The target is N-(5'-phosphoribosyl)anthranilate isomerase from Lentisphaerota, an enzyme of tryptophan biosynthesis; the sequence used may be a single domain. The site is a stretch of loops and neighboring helices, which a 66-residue minibinder meets with its second and third helices and adjoining loops.

Target sequence: MRVKICGIKNEKELETAVSAGADAVGFMVGQRHPSQDFILPGTAARLASLLPPFVSPVLVTHLTEPDAVMELVDQTLITTLQLHGGSRPEQIIPLLEYLEGAGKLILAVHVTAPGEFSPDPAPYYEKVNAILLDSMDPATGRVGGTGRTHDWNTSARLAAASPRPVILAGGLNPDNVAEAIRRVRPFAVDVNSSLKGFGGELDPRISAAFVRNAKNALDVSA

Starting binder: SEEERKEKLFEQFRAQVKLYEPDLSDEELRKDFDTTYNIYRKGYGDASDEELLQYLIELLLAEQNR

Folding the sequences together gives this model.
């Protein structure tokens, strides 16, 4: 099982994620309104330059305009893009032409309630390399990063129907990730806020437990 | 001119940031402003100058506290 740790904000968190055994790290850039996990493009570029081999940087953005996403790629040199802002299929075509096969595109699909998701991933399957399923907390109406369990039945059906690799995100933590993997059978899992300790920073022990439990989830000897 | 508008906006950004972080260099402020200004304008073309300033100031100051 592959693990992405998202929302990396500084060098200390980068080191924690790498030491925990993450296969990828996410940098959140280009949201219209600031939040505590979002960083400047220059900070993402600097942090990405510090990654060792075999740990992949992923640019996570709410930007949908192709020219803005291309500028973000130019400034960061990160070519694995998680499109998290509701990009339309026609907004992805210029990105494909710009990257000329050197990049990877991940479409975020928000799972908002049982049987409800947006966008429909079907028109995107020929344009993107992976689908990320991000669940909303039904109690708050918030999308992703809540640390709460979501409806894995909808995510499992979407994963089974997808011709592309599926990344499961939203509400995952060390205690639920193994069960989520067994039910959804994703290509990878993605995690953010549930790995934060008392001070709001990425916690080394919680992060290591998450990665261990994810990587052992399909191990019949455990 | 559009260049004059951008430079006026940079001076406002610089003045606001210096109230909280007086030791940040003009070189660092210029780099963060120019990099982010182009991306934000392309991505959120309907955003006002005040929205762009708020975005830049809040993110930069948050990063200084991380």
């Amino acid at each position: 099982m592959r693990v992405k740790i998202c929302g990396i904000k500084n060098e200390k968190e980068l080191e924690t994620a790498v030491s925990a055994g993450a296969d990828a790290v996410g940098f959140m850039v280009g949201q219209r309104h600031p939040s505590q996990d979002f960083i400047l493009p220059g900070t993402a570029a600097r942090l990405a330059s510090l990654l060792p081999p075999f740990v992949s940087p992923v640019l996570v953005t709410h930007l949908t305009e192709p020219d803005a996403v291309m500028e973000l790629v130019d400034q960061t040199l990160i070519t694995t893009l998680q499109l998290h802002g509701g990009s339309r299929p026609e907004q992805i075509i210029p990105l494909l032409e710009y990257l000329e096969g050197a990049g990877k595109l991940i479409l975020a699909v928000h799972v908002t309630a049982p049987g409800e998701f947006s966008p429909d991933p079907a028109p995107y399957y020929e344009k993107v390399n992976a689908i990320l399923l991000d669940s909303m907390d039904p109690a708050t109406g918030r999308v992703g990063g809540t640390g709460r369990t979501h409806d894995w039945n909808t995510s499992a059906r979407l994963a089974a129907a997808s011709p592309r690799p599926v990344i499961l995100a939203g509400g995952l933590n060390p205690d639920n990730v193994a069960e989520a993997i067994r039910r959804v059978r994703p290509f990878a899992v993605d995690v953010n806020s549930s790995l934060k300790g008392f001070g709001g920073e990425l916690d080394p022990r919680i992060s290591a437990a998450f990665v261990r439990n994810a990587k052992n989830a399909l191990d019949v000897s455990a | 001119s559009e260049e004059e508008r951008k430079e006026k906006l940079f001076e406002q950004f610089r003045a606001q940031v210096k109230l909280y972080e007086p030791d940040l260099s003009d070189e660092e402020l210029r780099k963060d402003f120019d990099t982010t200004y182009n991306i934000y304008r392309k991505g959120y073309g309907d955003a006002s100058d005040e929205e762009l300033l708020q975005y830049l100031i809040e993110l930069l100051l948050a990063e200084q506290n991380r």

All structures are computed, and the effect of each replacement is inferred from a model's assessment of the interface, not measured. Residues belong to the binder unless marked as the target's.

## Variant 1: position 47

With methionine in place of Ala47, the predicted effect is positive. Alanine, in the loop between the second and third helices, only grazes target Arg32, whereas the longer methionine lies against it, probably adding nonpolar contact along the arginine's stem. Tyr40 also shifts its contacts from target Arg32 to target Gly30 and Gln31. The replacement is carried forward.

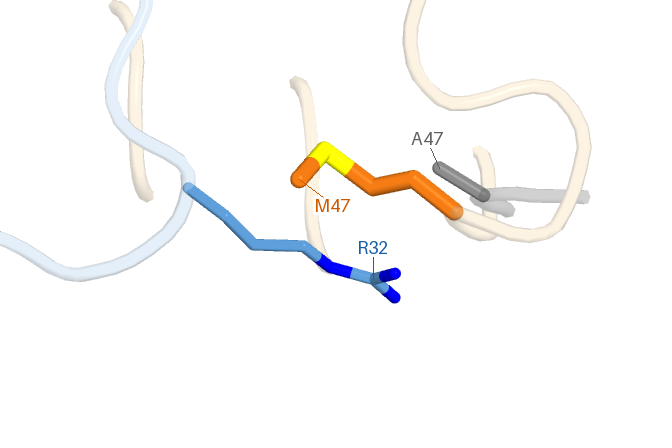
Methionine in place of Ala47 beside target Arg32, with the old side chain gray, the new one orange and target residues blue. In every panel, a dashed line is a polar contact in that particular model; the text counts only contacts that most of the models share.

## Variant 2: position 36

Aspartate in place of Thr36 is strongly disfavored by the calculation. The threonine, in the second helix, rests against target Leu40; aspartate merely brushes target Leu40 and Pro41. Asp32 also loses target Leu40, and Tyr40 its packing with target Gln31. A charge is probably poorly accommodated beside this nonpolar patch.

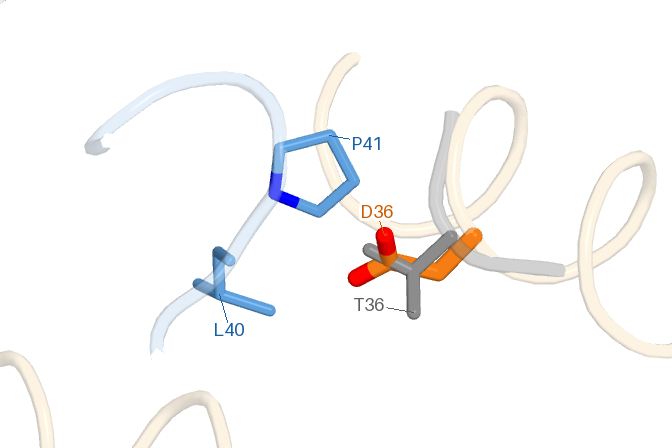
Aspartate in place of Thr36, with target Leu40 and Pro41.

## Variant 3: position 58

Alanine in place of Glu58 leaves the prediction essentially unchanged. The glutamate, in the third helix, makes only marginal contact with target Pro34 and alanine makes none consistently, so little seems to be at stake. Glu58 stays.

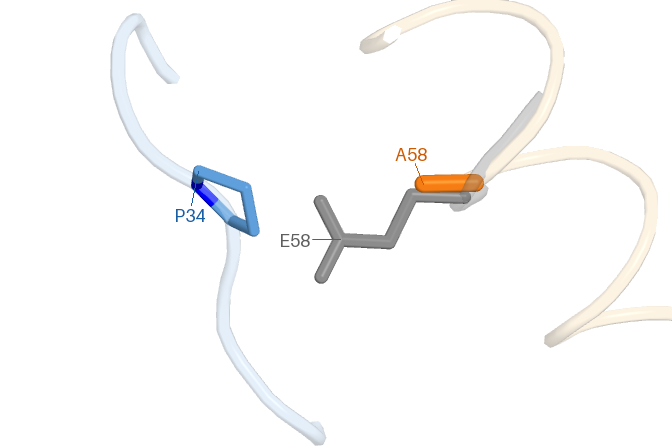
Alanine in place of Glu58, with target Pro34.

## Variant 4: positions 46, 47, 58 and 60

This variant has methionine in place of Asp46, isoleucine in place of Met47, arginine in place of Glu58 and tyrosine in place of Leu60, and is much less likely to bind, by the model. Both the salt bridge from Asp46 and the packing from Met47 to target Arg32 disappear, while positions 58 and 60 keep similar contacts. Releasing that arginine is a plausible cause, though no replacement is isolated.

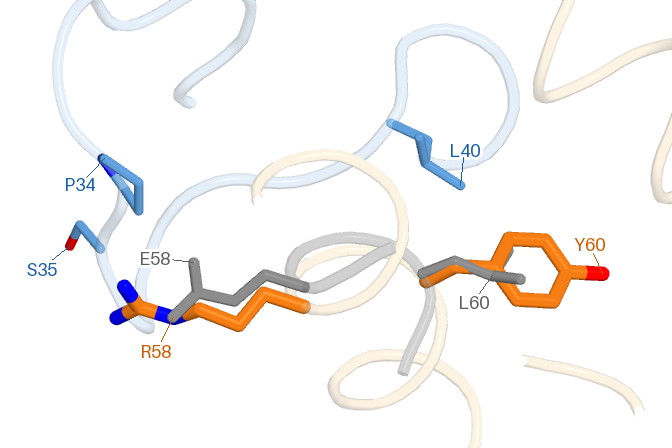
Tyrosine in place of Leu60 and arginine in place of Glu58, with target Pro34, Ser35 and Leu40.

## Variant 5: position 42

The predicted effect of glutamate in place of Lys42 is negative. From the second helix, lysine lies along target Asp67 and Ala68 and forms a salt bridge with target Glu71. Glutamate keeps the packing but loses the bridge and brings a like charge close to target Asp67, an apparent mismatch with this acidic helix.

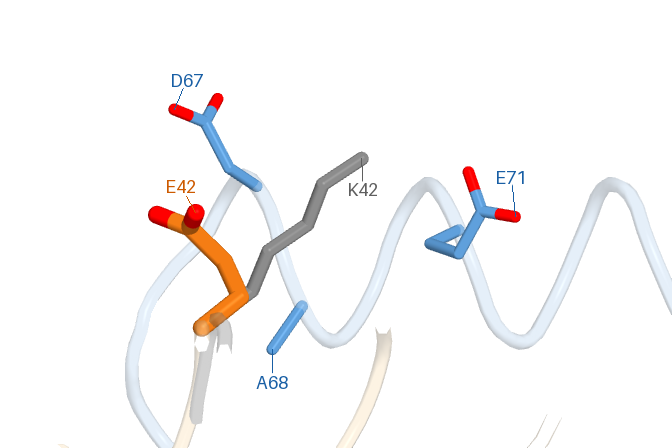
Glutamate in place of Lys42, with target Asp67, Ala68 and Glu71.

## Variant 6: position 42

Phenylalanine in place of Lys42 has a large negative predicted effect. The ring still meets target Asp67 and Ala68 but cannot form the salt bridge. Asn38 gains contact with target Glu71, while Thr35 loses target Pro41 and Thr36 loses target Leu40. A neutral ring fares worse than glutamate, so its bulk may add to the cost of the missing bridge.

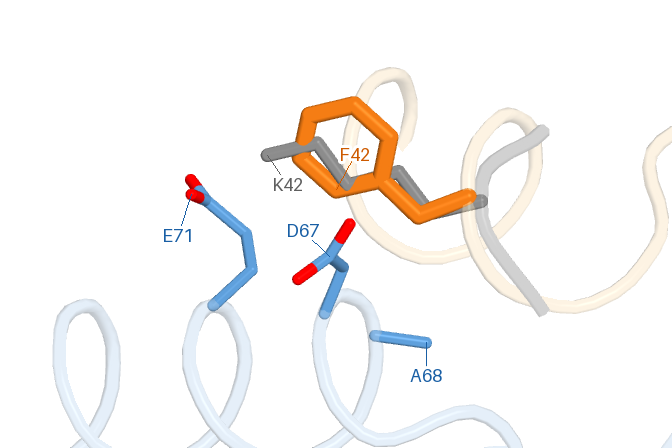
Phenylalanine in place of Lys42, with target Asp67, Ala68 and Glu71.

## Variant 7: positions 39, 40, 44 and 59

Threonine in place of Ile39, lysine in place of Tyr40, leucine in place of Tyr44 and tyrosine in place of Leu59 are together heavily disfavored by the calculation. The model cannot place this binder reliably, so its contacts are unknown. Previously, Ile39 sat among target Pro41, Glu71 and Leu72, both tyrosines hydrogen-bonded to the backbone within target Gly30 to Arg32, and Leu59 met target Phe38 and Leu40. Altering so many supports at once may be too much.

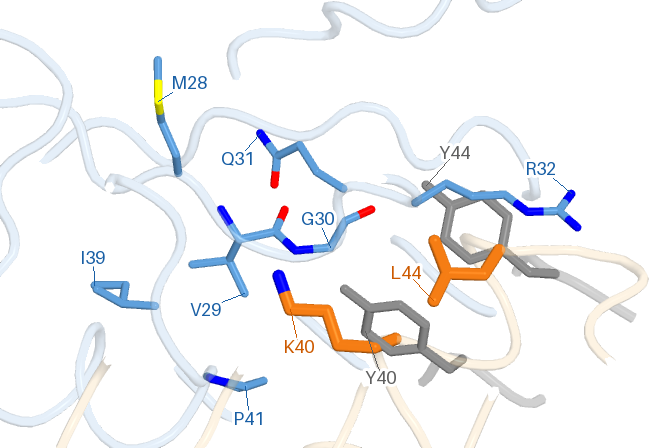
Leucine in place of Tyr44 and lysine in place of Tyr40, laid onto the earlier design's pose, with target Gly30, Gln31 and Arg32.

## Variant 8: position 55

Leucine in place of Tyr55 makes the design more likely to bind, by the model. The tyrosine, in the third helix, hydrogen-bonds to the backbone of target Gln31 and touches target Arg32, His33 and Pro34; leucine retains only the proline. These reduced contacts do not explain the gain, although a smaller side chain with good helix propensity may fit more easily. This becomes the best design so far.

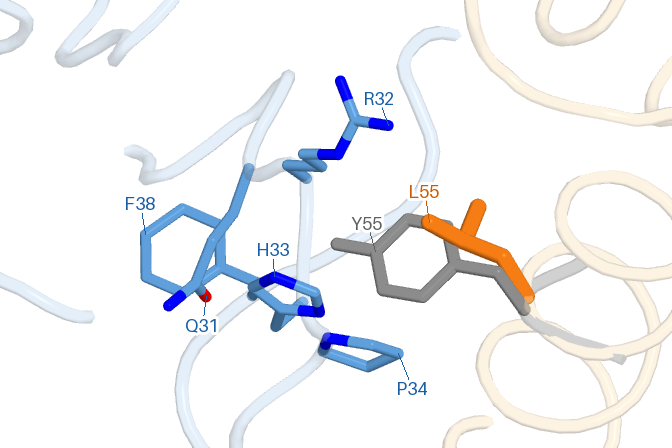
Leucine in place of Tyr55, with target Gln31, Arg32, His33, Pro34 and Phe38.

## Variant 9: positions 35, 60, 62 and 66

The calculation favors the combination of isoleucine in place of Thr35, glutamine in place of Leu60, isoleucine in place of Ala62 and histidine in place of Arg66. Ile35 keeps target Pro41 and Gln75 as partners, and Ile62 reaches target Pro34 and Gln36, where alanine had no lasting contact. The terminal His66 retains target Lys9 and a hydrogen bond to the backbone of target Phe38, and trades one to target Gln36 for a backbone bond with target Asn10.

Against this, Gln60 and Leu59 largely give up target Leu40, and Glu51 loses its salt bridge with target Arg32. The new packing may outweigh these losses, but credit cannot be assigned. All four replacements are carried forward.

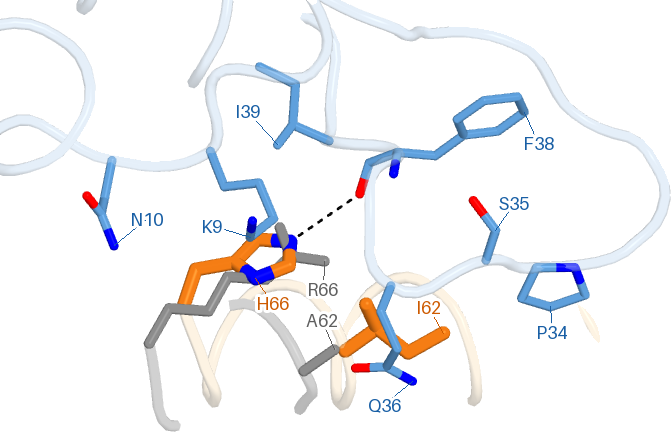
Histidine in place of Arg66 and isoleucine in place of Ala62, with target Lys9, Asn10, Pro34, Gln36 and Phe38.

## Variant 10: position 43

With alanine in place of Gly43, the predicted effect is neutral. The added methyl group, in the second helix, firms up a faint contact with target Leu63, and His66 gains a hydrogen bond to the backbone of target Gln36. However, Tyr40 and Tyr44 lose their hold on target Gly30, and the changes may cancel. Gly43 is retained.

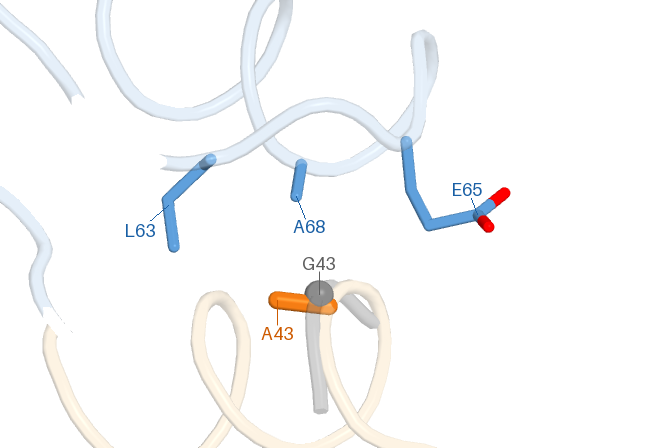
Alanine in place of Gly43, with target Leu63, Glu65 and Ala68.

## Variant 11: position 42

Tyrosine in place of Lys42 leaves the design far less likely to bind, by the model. Both the salt bridge to target Glu71 and the packing with target Asp67 and Ala68 vanish, and the ring only skims target Glu65. A new contact between Tyr44 and target His62 does not compensate. All three substitutes for this lysine remove the bridge, which suggests that the positive charge matters.

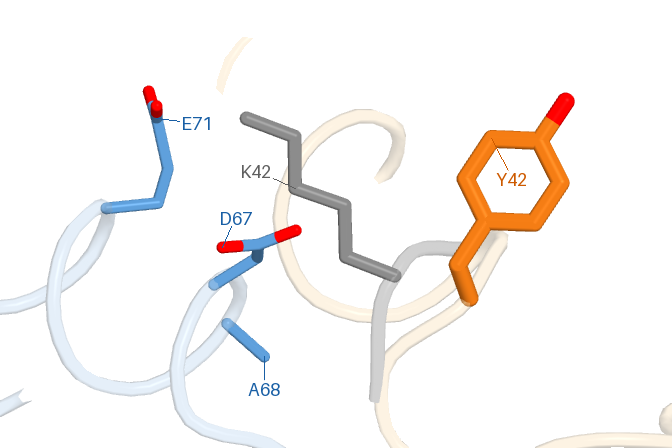
Tyrosine in place of Lys42, with target Asp67, Ala68 and Glu71.

## Variant 12: positions 32, 58, 59 and 63

For asparagine in place of Asp32, aspartate in place of Glu58, isoleucine in place of Leu59 and lysine in place of Glu63, the predicted effect is strongly negative. Glu63, in the third helix, hydrogen-bonds to target Thr43 and the backbone of target Leu40; lysine loses these bonds and sits near the like-charged target Arg46. Positions 58, 59 and 62 all leave target Pro34, with Ile59 moving to target Phe38, Ile39 and Leu40, and His66 loses its hydrogen bonds. The charge reversal is a likely contributor but is not tested alone here.

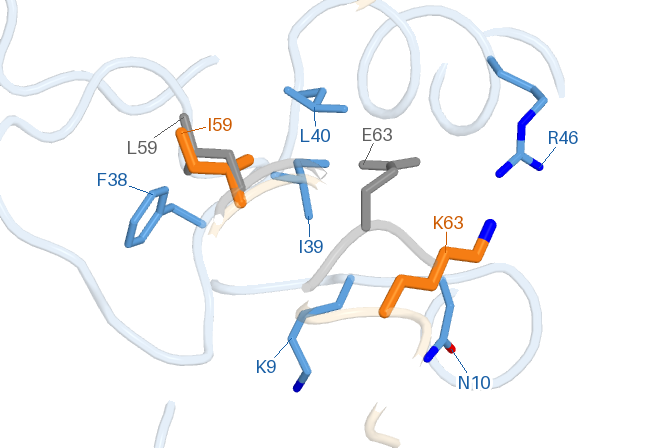
Lysine in place of Glu63 and isoleucine in place of Leu59, with the old binder laid onto the new pose, beside target Phe38, Ile39, Leu40 and Arg46.

## Variant 13: positions 47, 59, 62 and 63

Valine in place of Met47, valine in place of Leu59, glutamate in place of Ile62 and methionine in place of Glu63 are, as a set, sharply disfavored by the calculation. No dependable binding arrangement emerges. The valines shorten side chains that reached target Arg32 and Pro34, Glu62 puts a charge where isoleucine met the same proline, and methionine cannot reproduce the hydrogen bonds of Glu63. Any of these could contribute.

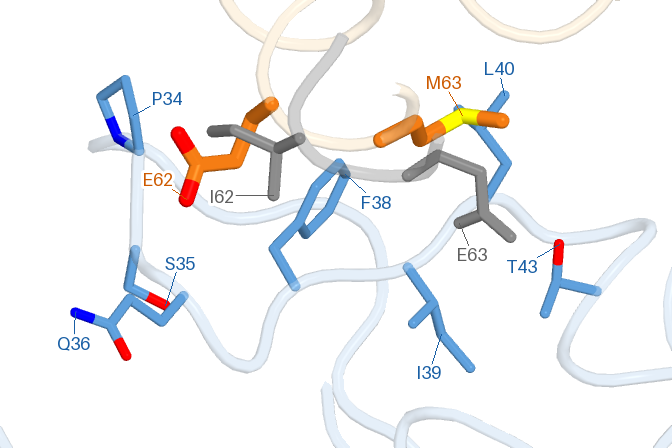
Methionine in place of Glu63 and glutamate in place of Ile62, with target Pro34, Gln36, Leu40 and Thr43.

## Variant 14: position 63

Isoleucine in place of Glu63 is disfavored by the calculation. It nestles against target Ile39 and Leu40 but cannot hydrogen-bond to target Thr43 or the target backbone. Ile62 also loses target Pro34, and His66 its bond to target Phe38. Nonpolar contact appears to be an inadequate substitute for the polar anchoring of this end of the helix.

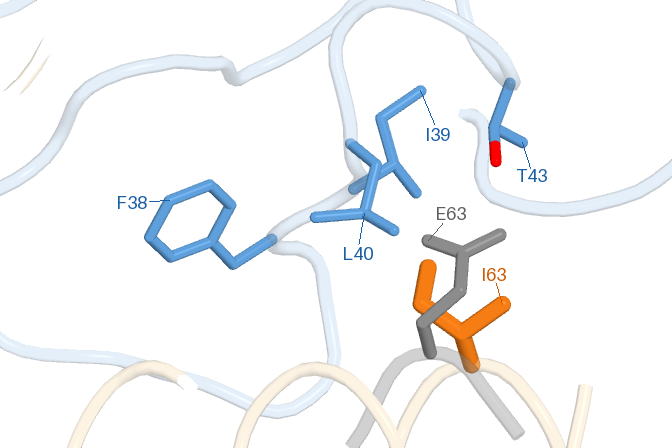
Isoleucine in place of Glu63, with target Phe38, Ile39, Leu40 and Thr43.

## Variant 15: positions 44, 46, 58 and 59

With leucine in place of Tyr44, phenylalanine in place of Asp46, aspartate in place of Glu58 and tyrosine in place of Leu59, the design is much less likely to bind, by the model. Tyr59 gains hydrogen bonds to the backbone of target Gln31 and His33. Yet position 44 loses its bond to target Gly30, positions 46 and 47 release target Arg32, and Tyr40 leaves target Gln31. The combined losses around this target loop probably outweigh the additions.

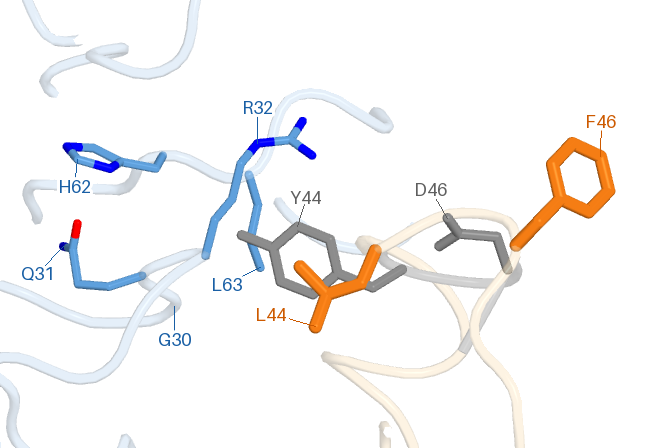
Leucine in place of Tyr44 and phenylalanine in place of Asp46, with target Gly30, Gln31, Arg32 and Leu63.

## Variant 16: positions 35, 47, 62 and 63

Valine in place of Ile35, glutamate in place of Met47, lysine in place of Ile62 and glutamine in place of Glu63 have a large negative predicted effect. Val35 keeps its partners, but Glu47 scarcely reaches target Arg32 despite the opposite charge. Lys62 exchanges packing for a hydrogen bond to the backbone of target Ser35. Gln63 keeps the bond to target Thr43 but not the one to target Leu40, and His66 leaves target Lys9 and Asn10. The cost may be spread across these changes.

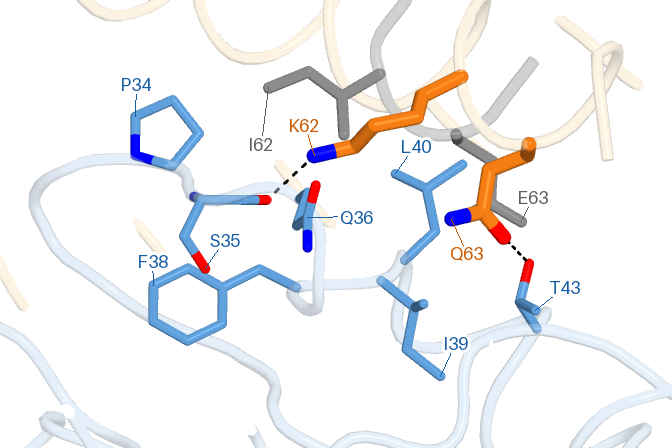
Glutamine in place of Glu63 and lysine in place of Ile62, with target Pro34, Ser35, Leu40 and Thr43.

## Variant 17: positions 39, 46, 62 and 63

The calculation strongly disfavors valine in place of Ile39, arginine in place of Asp46, lysine in place of Ile62 and tyrosine in place of Glu63. Val39 no longer reaches target Pro41, Arg46 cannot pair with target Arg32, and Lys62 loses target Pro34. Tyr63 abandons target Leu40 and Thr43 for a region that includes target Lys9, Gln36 and Phe38, and His66 loses its contacts there. The tyrosine may displace the histidine, though its own effect is not separable.

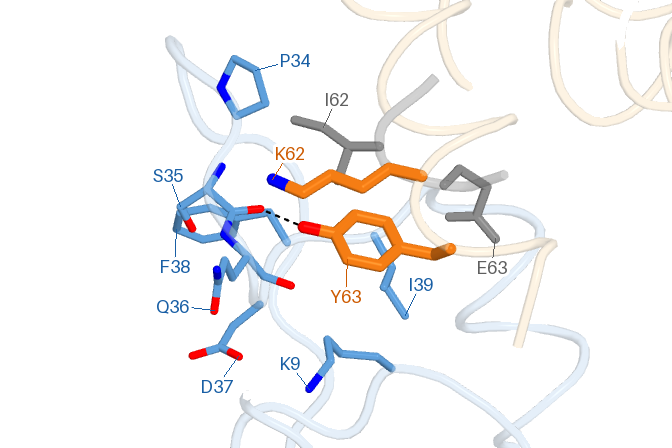
Tyrosine in place of Glu63 and lysine in place of Ile62, with target Lys9, Pro34, Ser35, Gln36 and Phe38.

## Variant 18: position 63

The predicted effect of arginine in place of Glu63 is negative. Arginine makes only glancing contact with target Leu40 and Thr43 and forms neither hydrogen bond. Thr36 and Leu55 gain some packing, but Leu59 and Ile62 leave target Pro34, and His66 leaves target Lys9. As with isoleucine, losing the glutamate's hydrogen bonds seems to unsettle its neighbors.

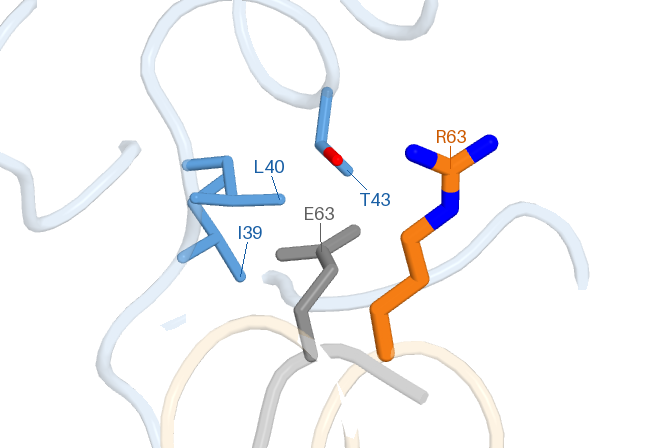
Arginine in place of Glu63, with target Ile39, Leu40 and Thr43.

## Overall design and site preferences

The best design overall is variant 9, which carries Ile35, Met47, Leu55, Gln60, Ile62 and His66. The model is confident in its interface and rates it far more likely to bind than the starting design.

Final binder: SEEERKEKLFEQFRAQVKLYEPDLSDEELRKDFDITYNIYRKGYGDMSDEELLQLLIELQLIEQNH

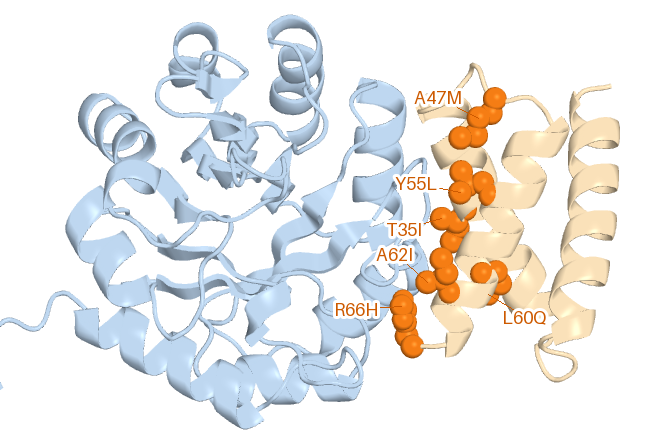
The whole final complex, with the target pale blue, the binder pale orange and side chains that differ from the start as orange spheres.

The predictions favor lysine at position 42, paired with target Glu71, and glutamate at position 63, hydrogen-bonded to target Thr43 and the backbone of target Leu40. At position 47 they favor the reach of methionine toward target Arg32, and at position 55 leucine over tyrosine beside target Pro34. Single replacements support each of these.

Less direct evidence favors Asp46 as the charge partner of target Arg32, tyrosines at 40 and 44 for the backbone of target Gly30 and Gln31, and aliphatic side chains at 35 and 39 for target Pro41 and at 59 and 62 for target Pro34. His66 extends the interface to target Lys9, Asn10 and Phe38. Alanine is tolerated at 43 and 58.

The predictions argue against aspartate at 36, acidic or aromatic side chains at 42, nonpolar or positive ones at 63, and combinations that release target Arg32 or Pro34.